Researcher: A lone tryptophan sits in a strand of our target, a cytoplasmic protein, between an arginine and a leucine. The target sequence is: MDLDPVVTNPDAYRVIFENDRVRVLEYRDQPGHRTQPHQHPDSVMYTLSSFRRKLGVGGREVEVELQAGEARWLDAQEHYGENIGDSPTHTIFVELKEPAPGAAPGAAPAGGQPLGPSA

The starting binder is a nanobody, numbered sequentially along its chain: QVQLVETGGGLVQAGGSLRLSCATSGFDIFLGRLGWYRQAPGKERELVASIRYDGSANYADSVKGRFTISRDNAKNTISLEMNSLKPDDTAVYYCNILGHGFIDLDNWGQGTQVTVSS

Predicted starting complex, target first:
């Protein structure tokens, strides 16, 4: 199954830039919006709005709150999210196409594979 | 309030073993990458082991084969099993989140002292 955010959540994720090294996604939603499960590669997340979200995978959920204007490193991971706050989520993801540090030569980017044996 | 508390340090003879534990509170670590760092007197703090959310681990060359990092997401803890300890392993050991992700810790705990006598 393809867990690419732009395939699984096309109404929320939009490609705004891409080259051989990176892909930049813009994410937008409204309070109450819940995504389909999707997988991010190693990426930098930059927040354009303050938000509260619920993130989940494997039957566990965690609530997170970030403020506008924060840059965060995001390890490759699969999750779904829900906007549980009172304001829209607006976020930029700079996805890296290079393999994670310490990966075998020729390995796929960490976020380009499902979680499990291929990573 | 987010806190990290390291325990399990002590004085041990060379060749001995110790198990460090890091209890976390005020956040859930299940999506985070976590690590153990150490700082010897007069040296920079260095990363010795890290573990991703999926359980995969990386080690500094100086400890590979002797140290094992593990995580228990249900207990919100990470551990470092240290075997075949050497005097050069003497340091204060700290746990922290590598990278920031969705959770950010801006400070370090007090650490736990490991002293390996020859």
């Amino acid at each position: 199954m393809d867990l690419d955010p732009v395939v699984t959540n096309p109404d929320a994720y939009r490609v705004i830039f891409e080259n051989d090294r990176v892909r930049v996604l813009e994410y937008r939603d409204q309070p109450g919006h819940r995504t389909q499960p999707h997988q991010h590669p190693d990426s930098v997340m930059y927040t354009l709005s303050s938000f509260r979200r619920k993130l989940g995978v494997g039957g566990r959920e965690v609530e997170v709150e970030l403020q506008a204007g924060e840059a965060r490193w995001l390890d490759a991971q699969e999750h779904y999210g829900e906007n549980i706050g009172d304001s829209p989520t607006h976020t930029i993801f700079v996805e890296l196409k290079e393999p994670a540090p310490g990966a075998a030569p020729g390995a796929a980017p960490a976020g380009g594979q499902p979680l499990g044996p291929s990573a | 309030q987010v806190q990290l508390v390291e325990t399990g340090g002590g004085l041990v003879q060379a060749g001995g073993s110790l198990r460090l534990s890091c209890a976390t509170s005020g956040f859930d670590i299940f999506l985070g990458r976590l690590g153990w760092y150490r700082q010897a007197p007069g040296k920079e703090r260095e990363l010795v082991a890290s573990i991703r959310y999926d359980g995969s681990a990386n080690y500094a060359d100086s400890v590979k084969g002797r140290f094992t990092i593990s995580r228990d997401n249900a207990k919100n803890t990470i551990s470092l099993e240290m075997n075949s300890l050497k005097p050069d392993d003497t340091a204060v050991y700290y746990c922290n989140i590598l990278g920031h992700g969705f959770i950010d810790l801006d400070n370090w705990g007090q650490g736990t002292q490991v002293t390996v006598s020859s």

Modeller: Every structure and effect here comes from prediction, with no binding measured. The starting design has no reliable pose, so its contacts are unknown.

Researcher: How would you characterise the impact of D104→W, in the binder's CDR3, on the bound state?

Modeller: Its predicted stability is about the same. Trading an acid for a large aromatic leaves the pose unresolved.

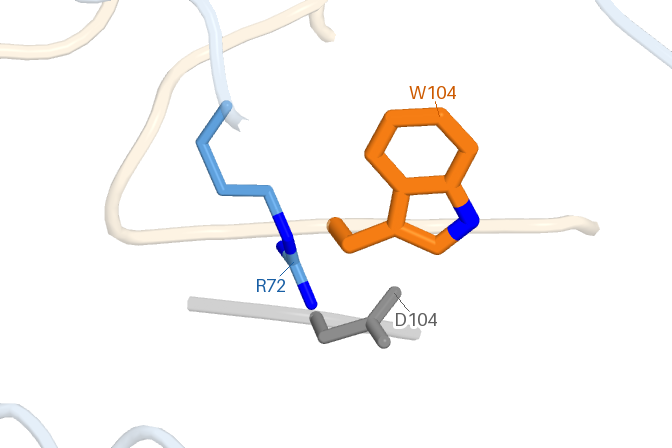
D104→W near target R72, with the old side chain gray, the new one orange and target residues blue. Here and below, any dashes link polar atoms that lie close in one sampled model; the discussion ignores those that don't recur across predictions.

Researcher: Would F102→Y, also in CDR3, be considered affinity-maturing?

Modeller: No, predicted affinity stays roughly flat. The added hydroxyl brings no dependable pose.

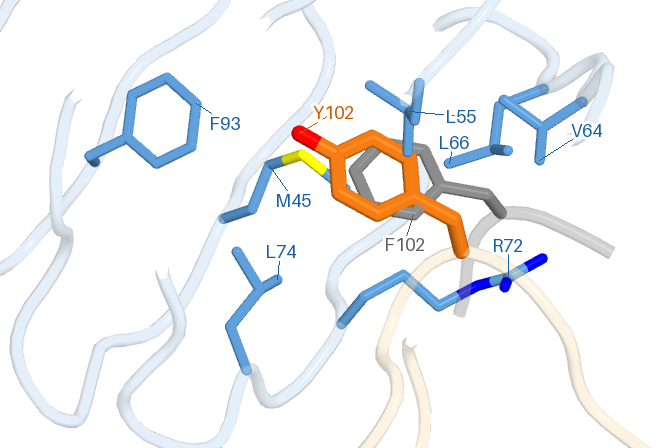
F102→Y with target M45, L55, V64 and L74.

Researcher: Could F102→I give a tighter hold?

Modeller: No, a looser one is predicted. Losing the ring may matter, but neither pose is trustworthy enough to explain it.

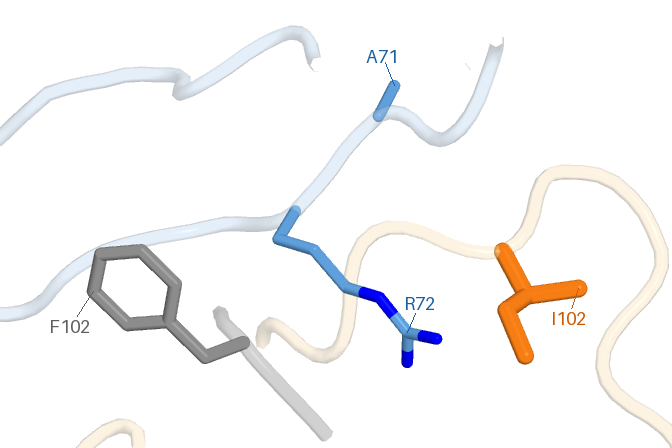
F102→I with target A71 and R72, the old binder overlaid on the new pose.

Researcher: Is binding preserved with G32→F in CDR1?

Modeller: Preserved and improved, by prediction. A credible pose emerges, with F32 against target V62. The ring probably supplies a hydrophobic contact that glycine cannot. This candidate becomes the parent sequence.

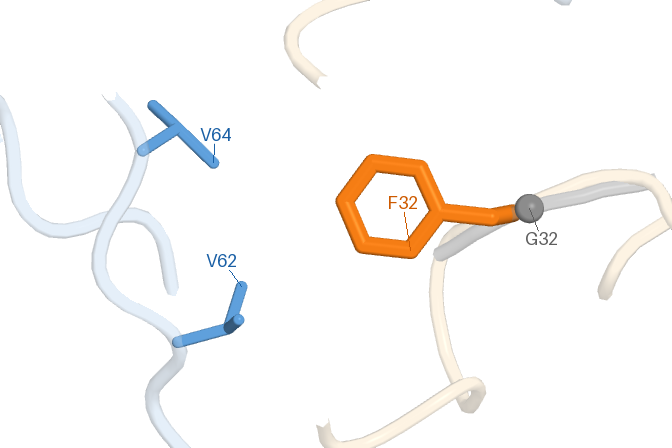
G32→F with target V62 and V64.

Researcher: Binder D28 forms a salt bridge with target R60, and H100 grazes target W73. Is D28→Q + H100→K harmful or helpful?

Modeller: Helpful, the model suggests, and both carry forward. The pose shifts: Q28 only brushes R60, K100 rests against target R72, and binder L31 reaches target H79. The framework's N73 loses a backbone hydrogen bond to R60. Better packing may outweigh the lost bonds, but neither substitution is isolated.

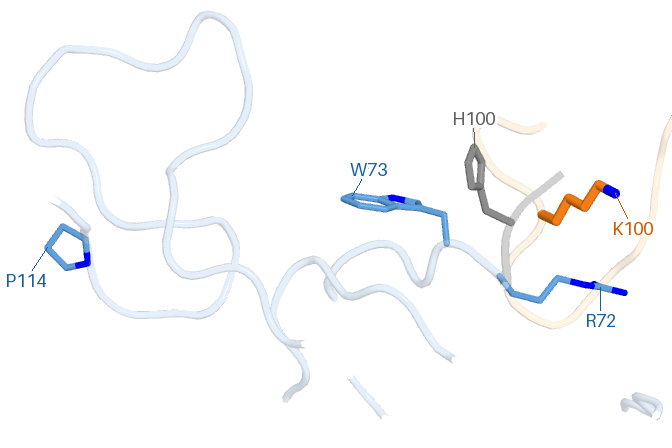
H100→K with target R72 and W73.

Researcher: Binder R33 pairs with target D75, while F102 nestles among target M45, L55, V64, L74 and H79. What does R33→N + F102→L do to the bound state?

Modeller: It is strongly destabilised in the prediction, with no reliable pose. Losing the charge pair or underfilling that mostly hydrophobic patch could be responsible.

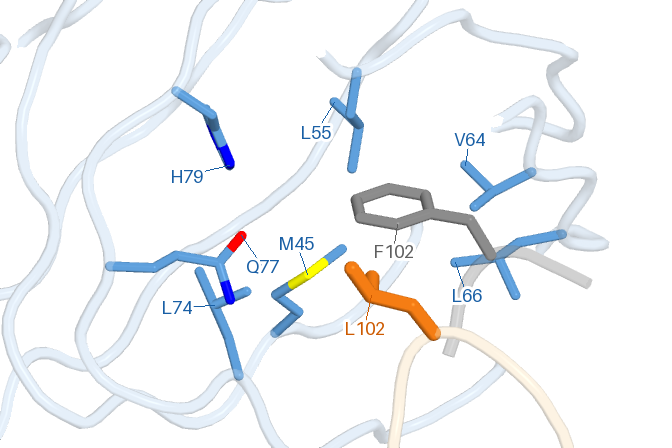
F102→L with target M45, L55, V64, L74 and H79.

Researcher: Would R33→Q alone, replacing that partner of target D75, mature affinity?

Modeller: No, predicted affinity erodes sharply and the pose becomes uncertain. This parent sequence seems to depend on the salt bridge.

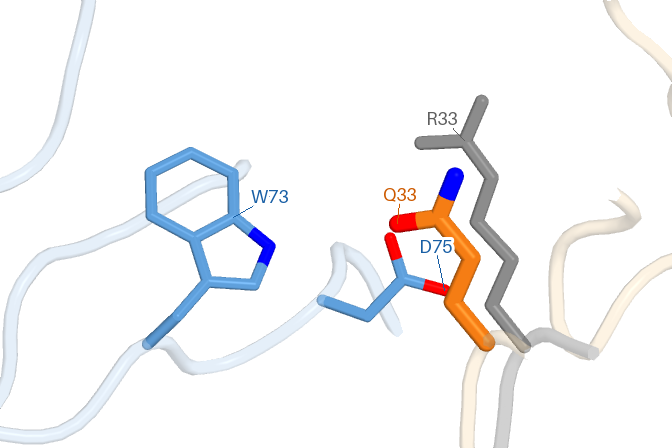
R33→Q with target W73 and D75.

Researcher: Binder G99 skims target W73, and F102 occupies the hydrophobic patch. Could G99→L + F102→W tighten the hold?

Modeller: Yes, a tighter hold is predicted, and both are kept. W102 lies against target M45, L55, V64 and L74, while L99 has no lasting contact. Binder Q28 gains target V62 and binder R52 packs against target D75, though binder G101 loses its backbone bond with W73. The larger ring plausibly fills the patch better, but L99 could also shape the loop.

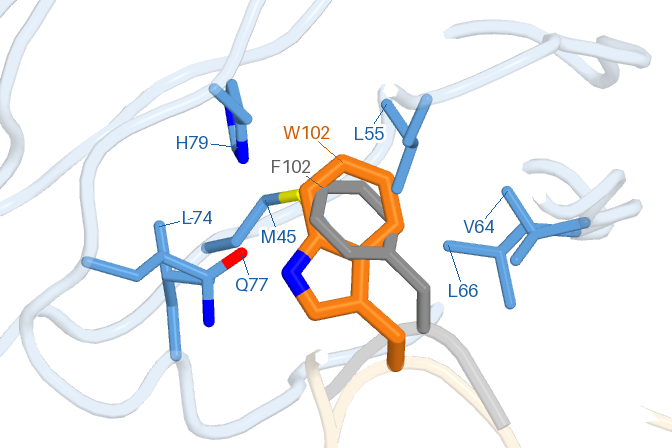
F102→W with target M45, L55, V64 and L74.

Researcher: Binder L31 touches target L55, Q77 and H79, with a backbone hydrogen bond to Q77, and R33 still pairs with target D75. Is binding preserved with L31→D + R33→Y?

Modeller: No, predicted binding is greatly reduced, without a dependable pose. Putting an acid against hydrophobic surface and removing D75's positive partner could both be costly.

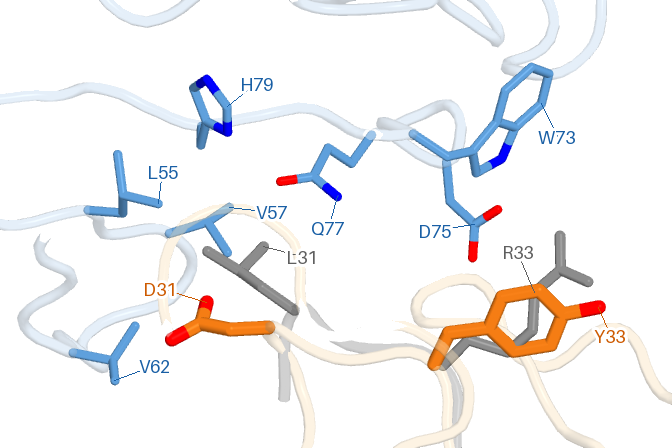
L31→D + R33→Y overlaid on the earlier pose, with target L55, D75, Q77 and H79.

Researcher: Binder G101 lightly touches target R72 and W73, and D104 forms a salt bridge with R72. Is G101→L + D104→T harmful or helpful?

Modeller: Very harmful, by prediction, and the pose is unresolved. Leucine may crowd the strand, while threonine cannot supply the negative charge.

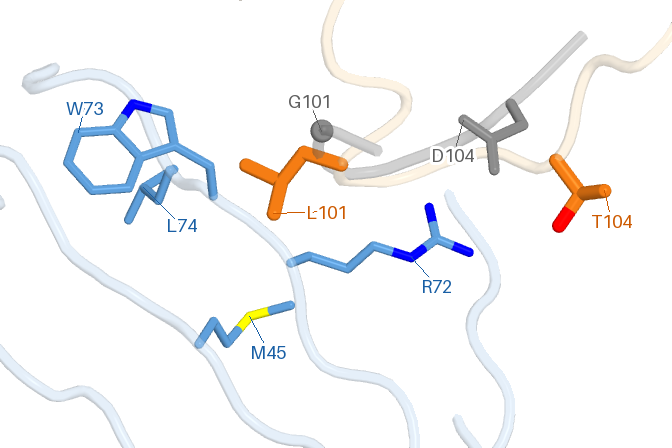
G101→L + D104→T with target R72, W73 and L74.

Researcher: In CDR2, R52 pairs with target D42 and leans on D75; in CDR3, I103 contacts target V64. How does R52→L + I103→V affect the bound state?

Modeller: The modelled complex is destabilised. L52 makes no consistent contact, V103 trades V64 packing for a backbone hydrogen bond to target R72, and binder W102 picks up target F51. These gains apparently cannot repay the lost charge pair and packing.

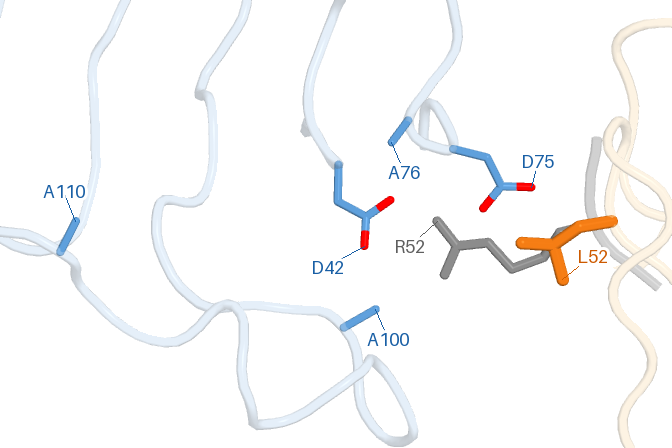
R52→L with target D42, D75 and A76.

Researcher: Binder F27 rests on target V62, and R33 pairs with target D75. Would F27→M + R33→Q mature affinity?

Modeller: Yes, predicted affinity matures, giving a new parent sequence. M27 keeps the V62 contact, and Q33 hydrogen-bonds to D75. Binder Y53 gains a backbone bond to D75 and W102 reaches target H79, while Q28 leaves V62. R33→Q was damaging earlier, so its effect seems to depend on context, perhaps M27 or the intervening L99 and W102.

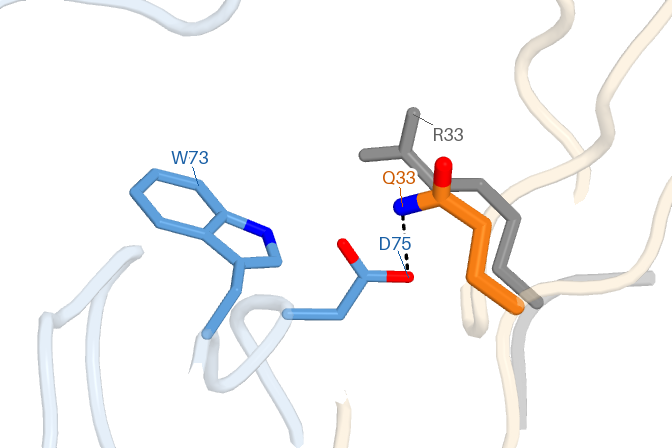
R33→Q with target W73 and D75.

Researcher: Binder L31 now contacts target L55, V62 and Q77, and I103 contacts target V64. Could L31→A + I103→V tighten the hold?

Modeller: No, the predicted hold is far looser, with no credible pose. Both substitutions shorten hydrophobic side chains, probably leaving gaps.

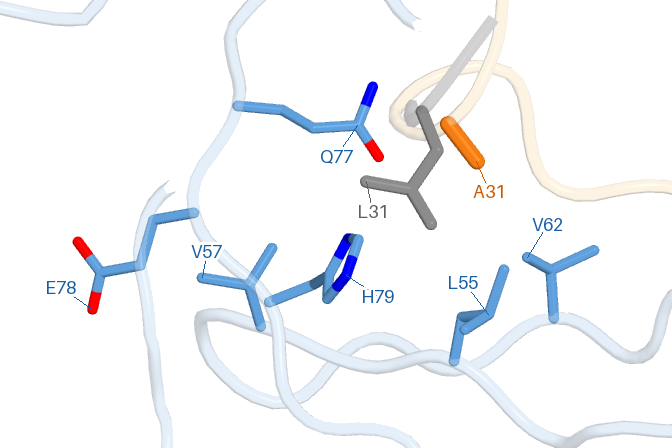
L31→A overlaid on the earlier pose, with target L55, V62 and Q77.

Researcher: Binder Y53 lies against target D75 and Q77, bonding to D75 through its backbone and to the backbone of target E78. Is binding preserved with L31→A + Y53→F, which also changes that leucine?

Modeller: No, predicted binding drops steeply and no pose is reliable. Phenylalanine lacks the hydroxyl that presumably reaches E78. L31→A is shared with the previous candidate, making it a suspect, though it never appears alone.

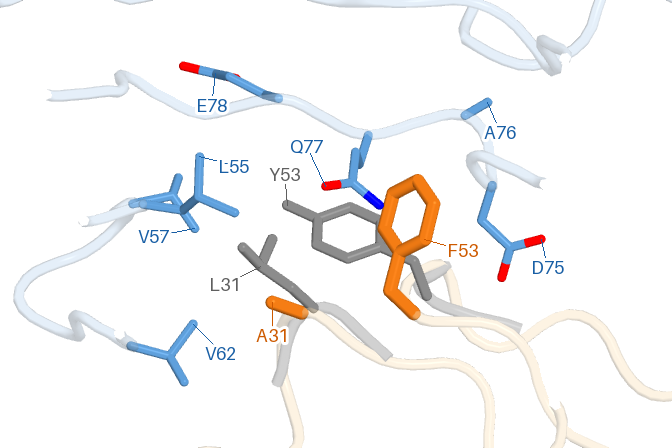
L31→A + Y53→F overlaid on the earlier pose, with target L55, V62, D75, Q77 and E78.

Researcher: L105, in CDR3, has no regular target contact. Is L105→F harmful or helpful?

Modeller: Harmful, the prediction says. F105 also stays off the target, so contacts do not explain it.

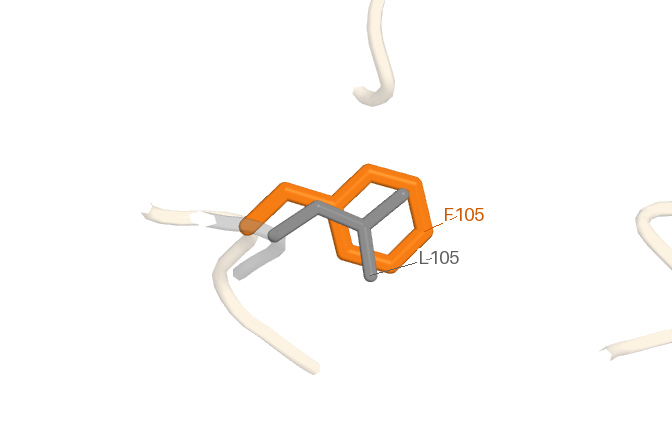
L105→F, with no target residue near enough to show.

Researcher: Binder Q28 rests on target R60, and K100 bonds backbone to backbone with target W73. What is the impact of Q28→F + K100→Q on the bound state?

Modeller: It is predicted to be severely destabilised, with an uncertain pose. Glutamine could make the same backbone bond, so altered loop shape or a poorly fitting F28 may be responsible.

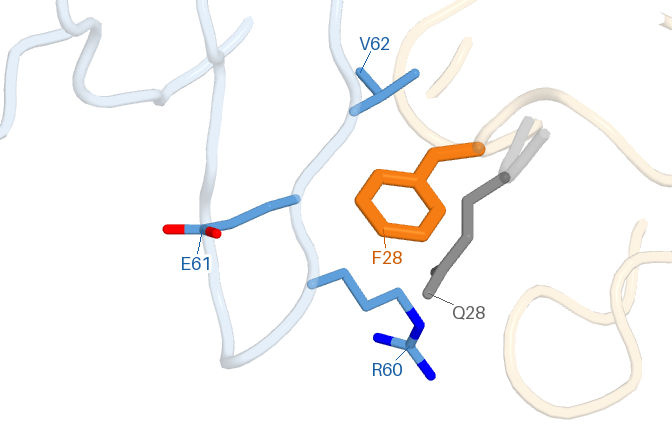
Q28→F overlaid on the earlier pose, with target R60, E61 and V62.

Researcher: Would Y53→N + K100→Y, changing the residues against target D75, Q77 and E78 and against target W73, mature affinity?

Modeller: No, predicted affinity erodes badly, leaving no dependable pose. Asparagine probably lacks tyrosine's reach and packing surface, although replacing K100 may contribute.

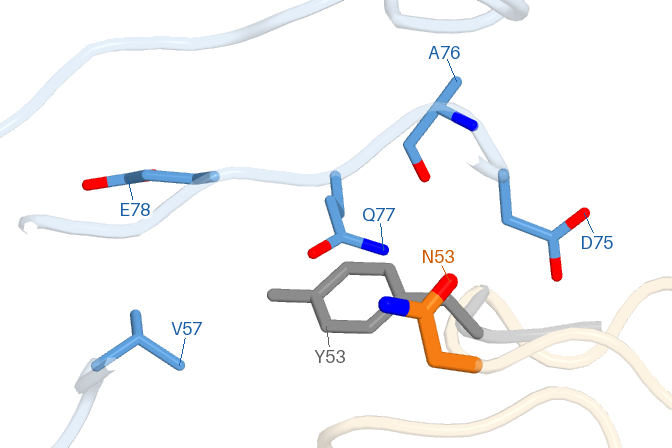
Y53→N overlaid on the earlier pose, with target D75, Q77 and E78.

Researcher: G26, in CDR1, makes no persistent target contact. Could G26→D tighten the hold?

Modeller: Yes, the predicted hold is tighter, and the substitution stays. D26 makes no lasting contact either. Binder N73 regains its backbone bond to target R60, while M27 leaves target V62, and target D75 loses a hydrogen bond with Q33 and a salt bridge with R52. The benefit looks indirect, and these contacts do not clearly explain it.

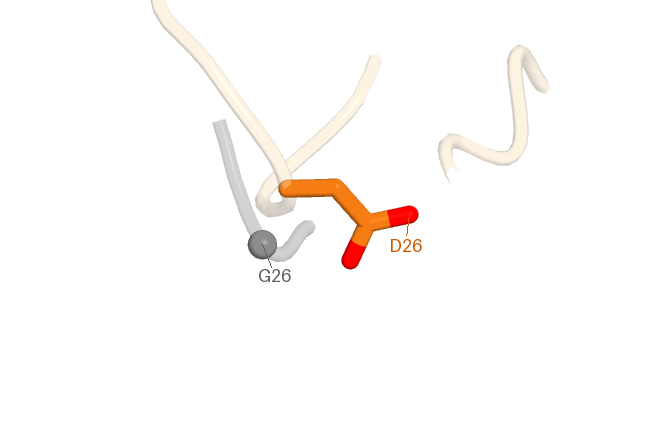
G26→D, with no target residue near enough to show.

Researcher: Which design is best overall?

Modeller: That last candidate, predicted to bind far better than the start and with a well-defined interface. It carries G26→D + F27→M + D28→Q + G32→F + R33→Q + G99→L + H100→K + F102→W: QVQLVETGGGLVQAGGSLRLSCATSDMQIFLFQLGWYRQAPGKERELVASIRYDGSANYADSVKGRFTISRDNAKNTISLEMNSLKPDDTAVYYCNILLKGWIDLDNWGQGTQVTVSS

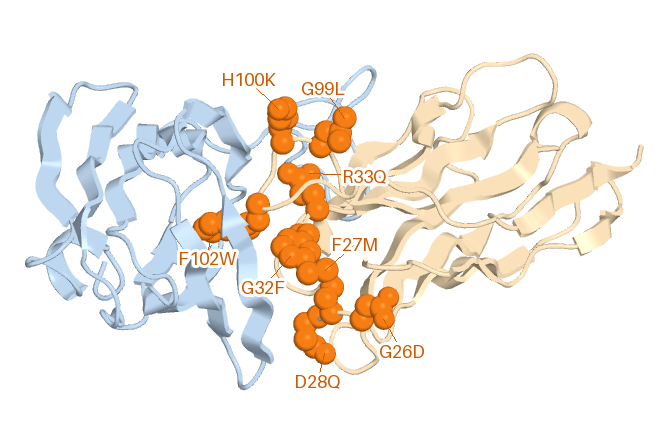
The final complex, with the target pale blue, the binder pale orange and side chains differing from the start as orange spheres.

Researcher: What does this target want from a binder?

Modeller: The predictions favor substantial hydrophobic side chains across its strands. A large aromatic, W102, covers target M45, L55, V64, L66, L74 and H79 and hydrogen-bonds to Q77, with binder I103 against V64. Binder F30, L31 and F32 gather around target V62, the clearest single-substitution evidence being for the ring at 32.

Around that core, they favor polar complements: binder D104 opposite target R72, R52 opposite target D42, and Y53 bonding to target D75 and E78. Binder K100 and G101 make backbone bonds to target W73 and R72, despite K100's positive charge lying near R72. Position 33 faces target D75, where glutamine suits only the later context.

They disfavor shrinking binder positions 31, 102 or 103, replacing Y53 or K100, removing the charges at 52 or 104, and enlarging 101 or 105. Most of those warnings come from paired substitutions, so individual blame remains uncertain.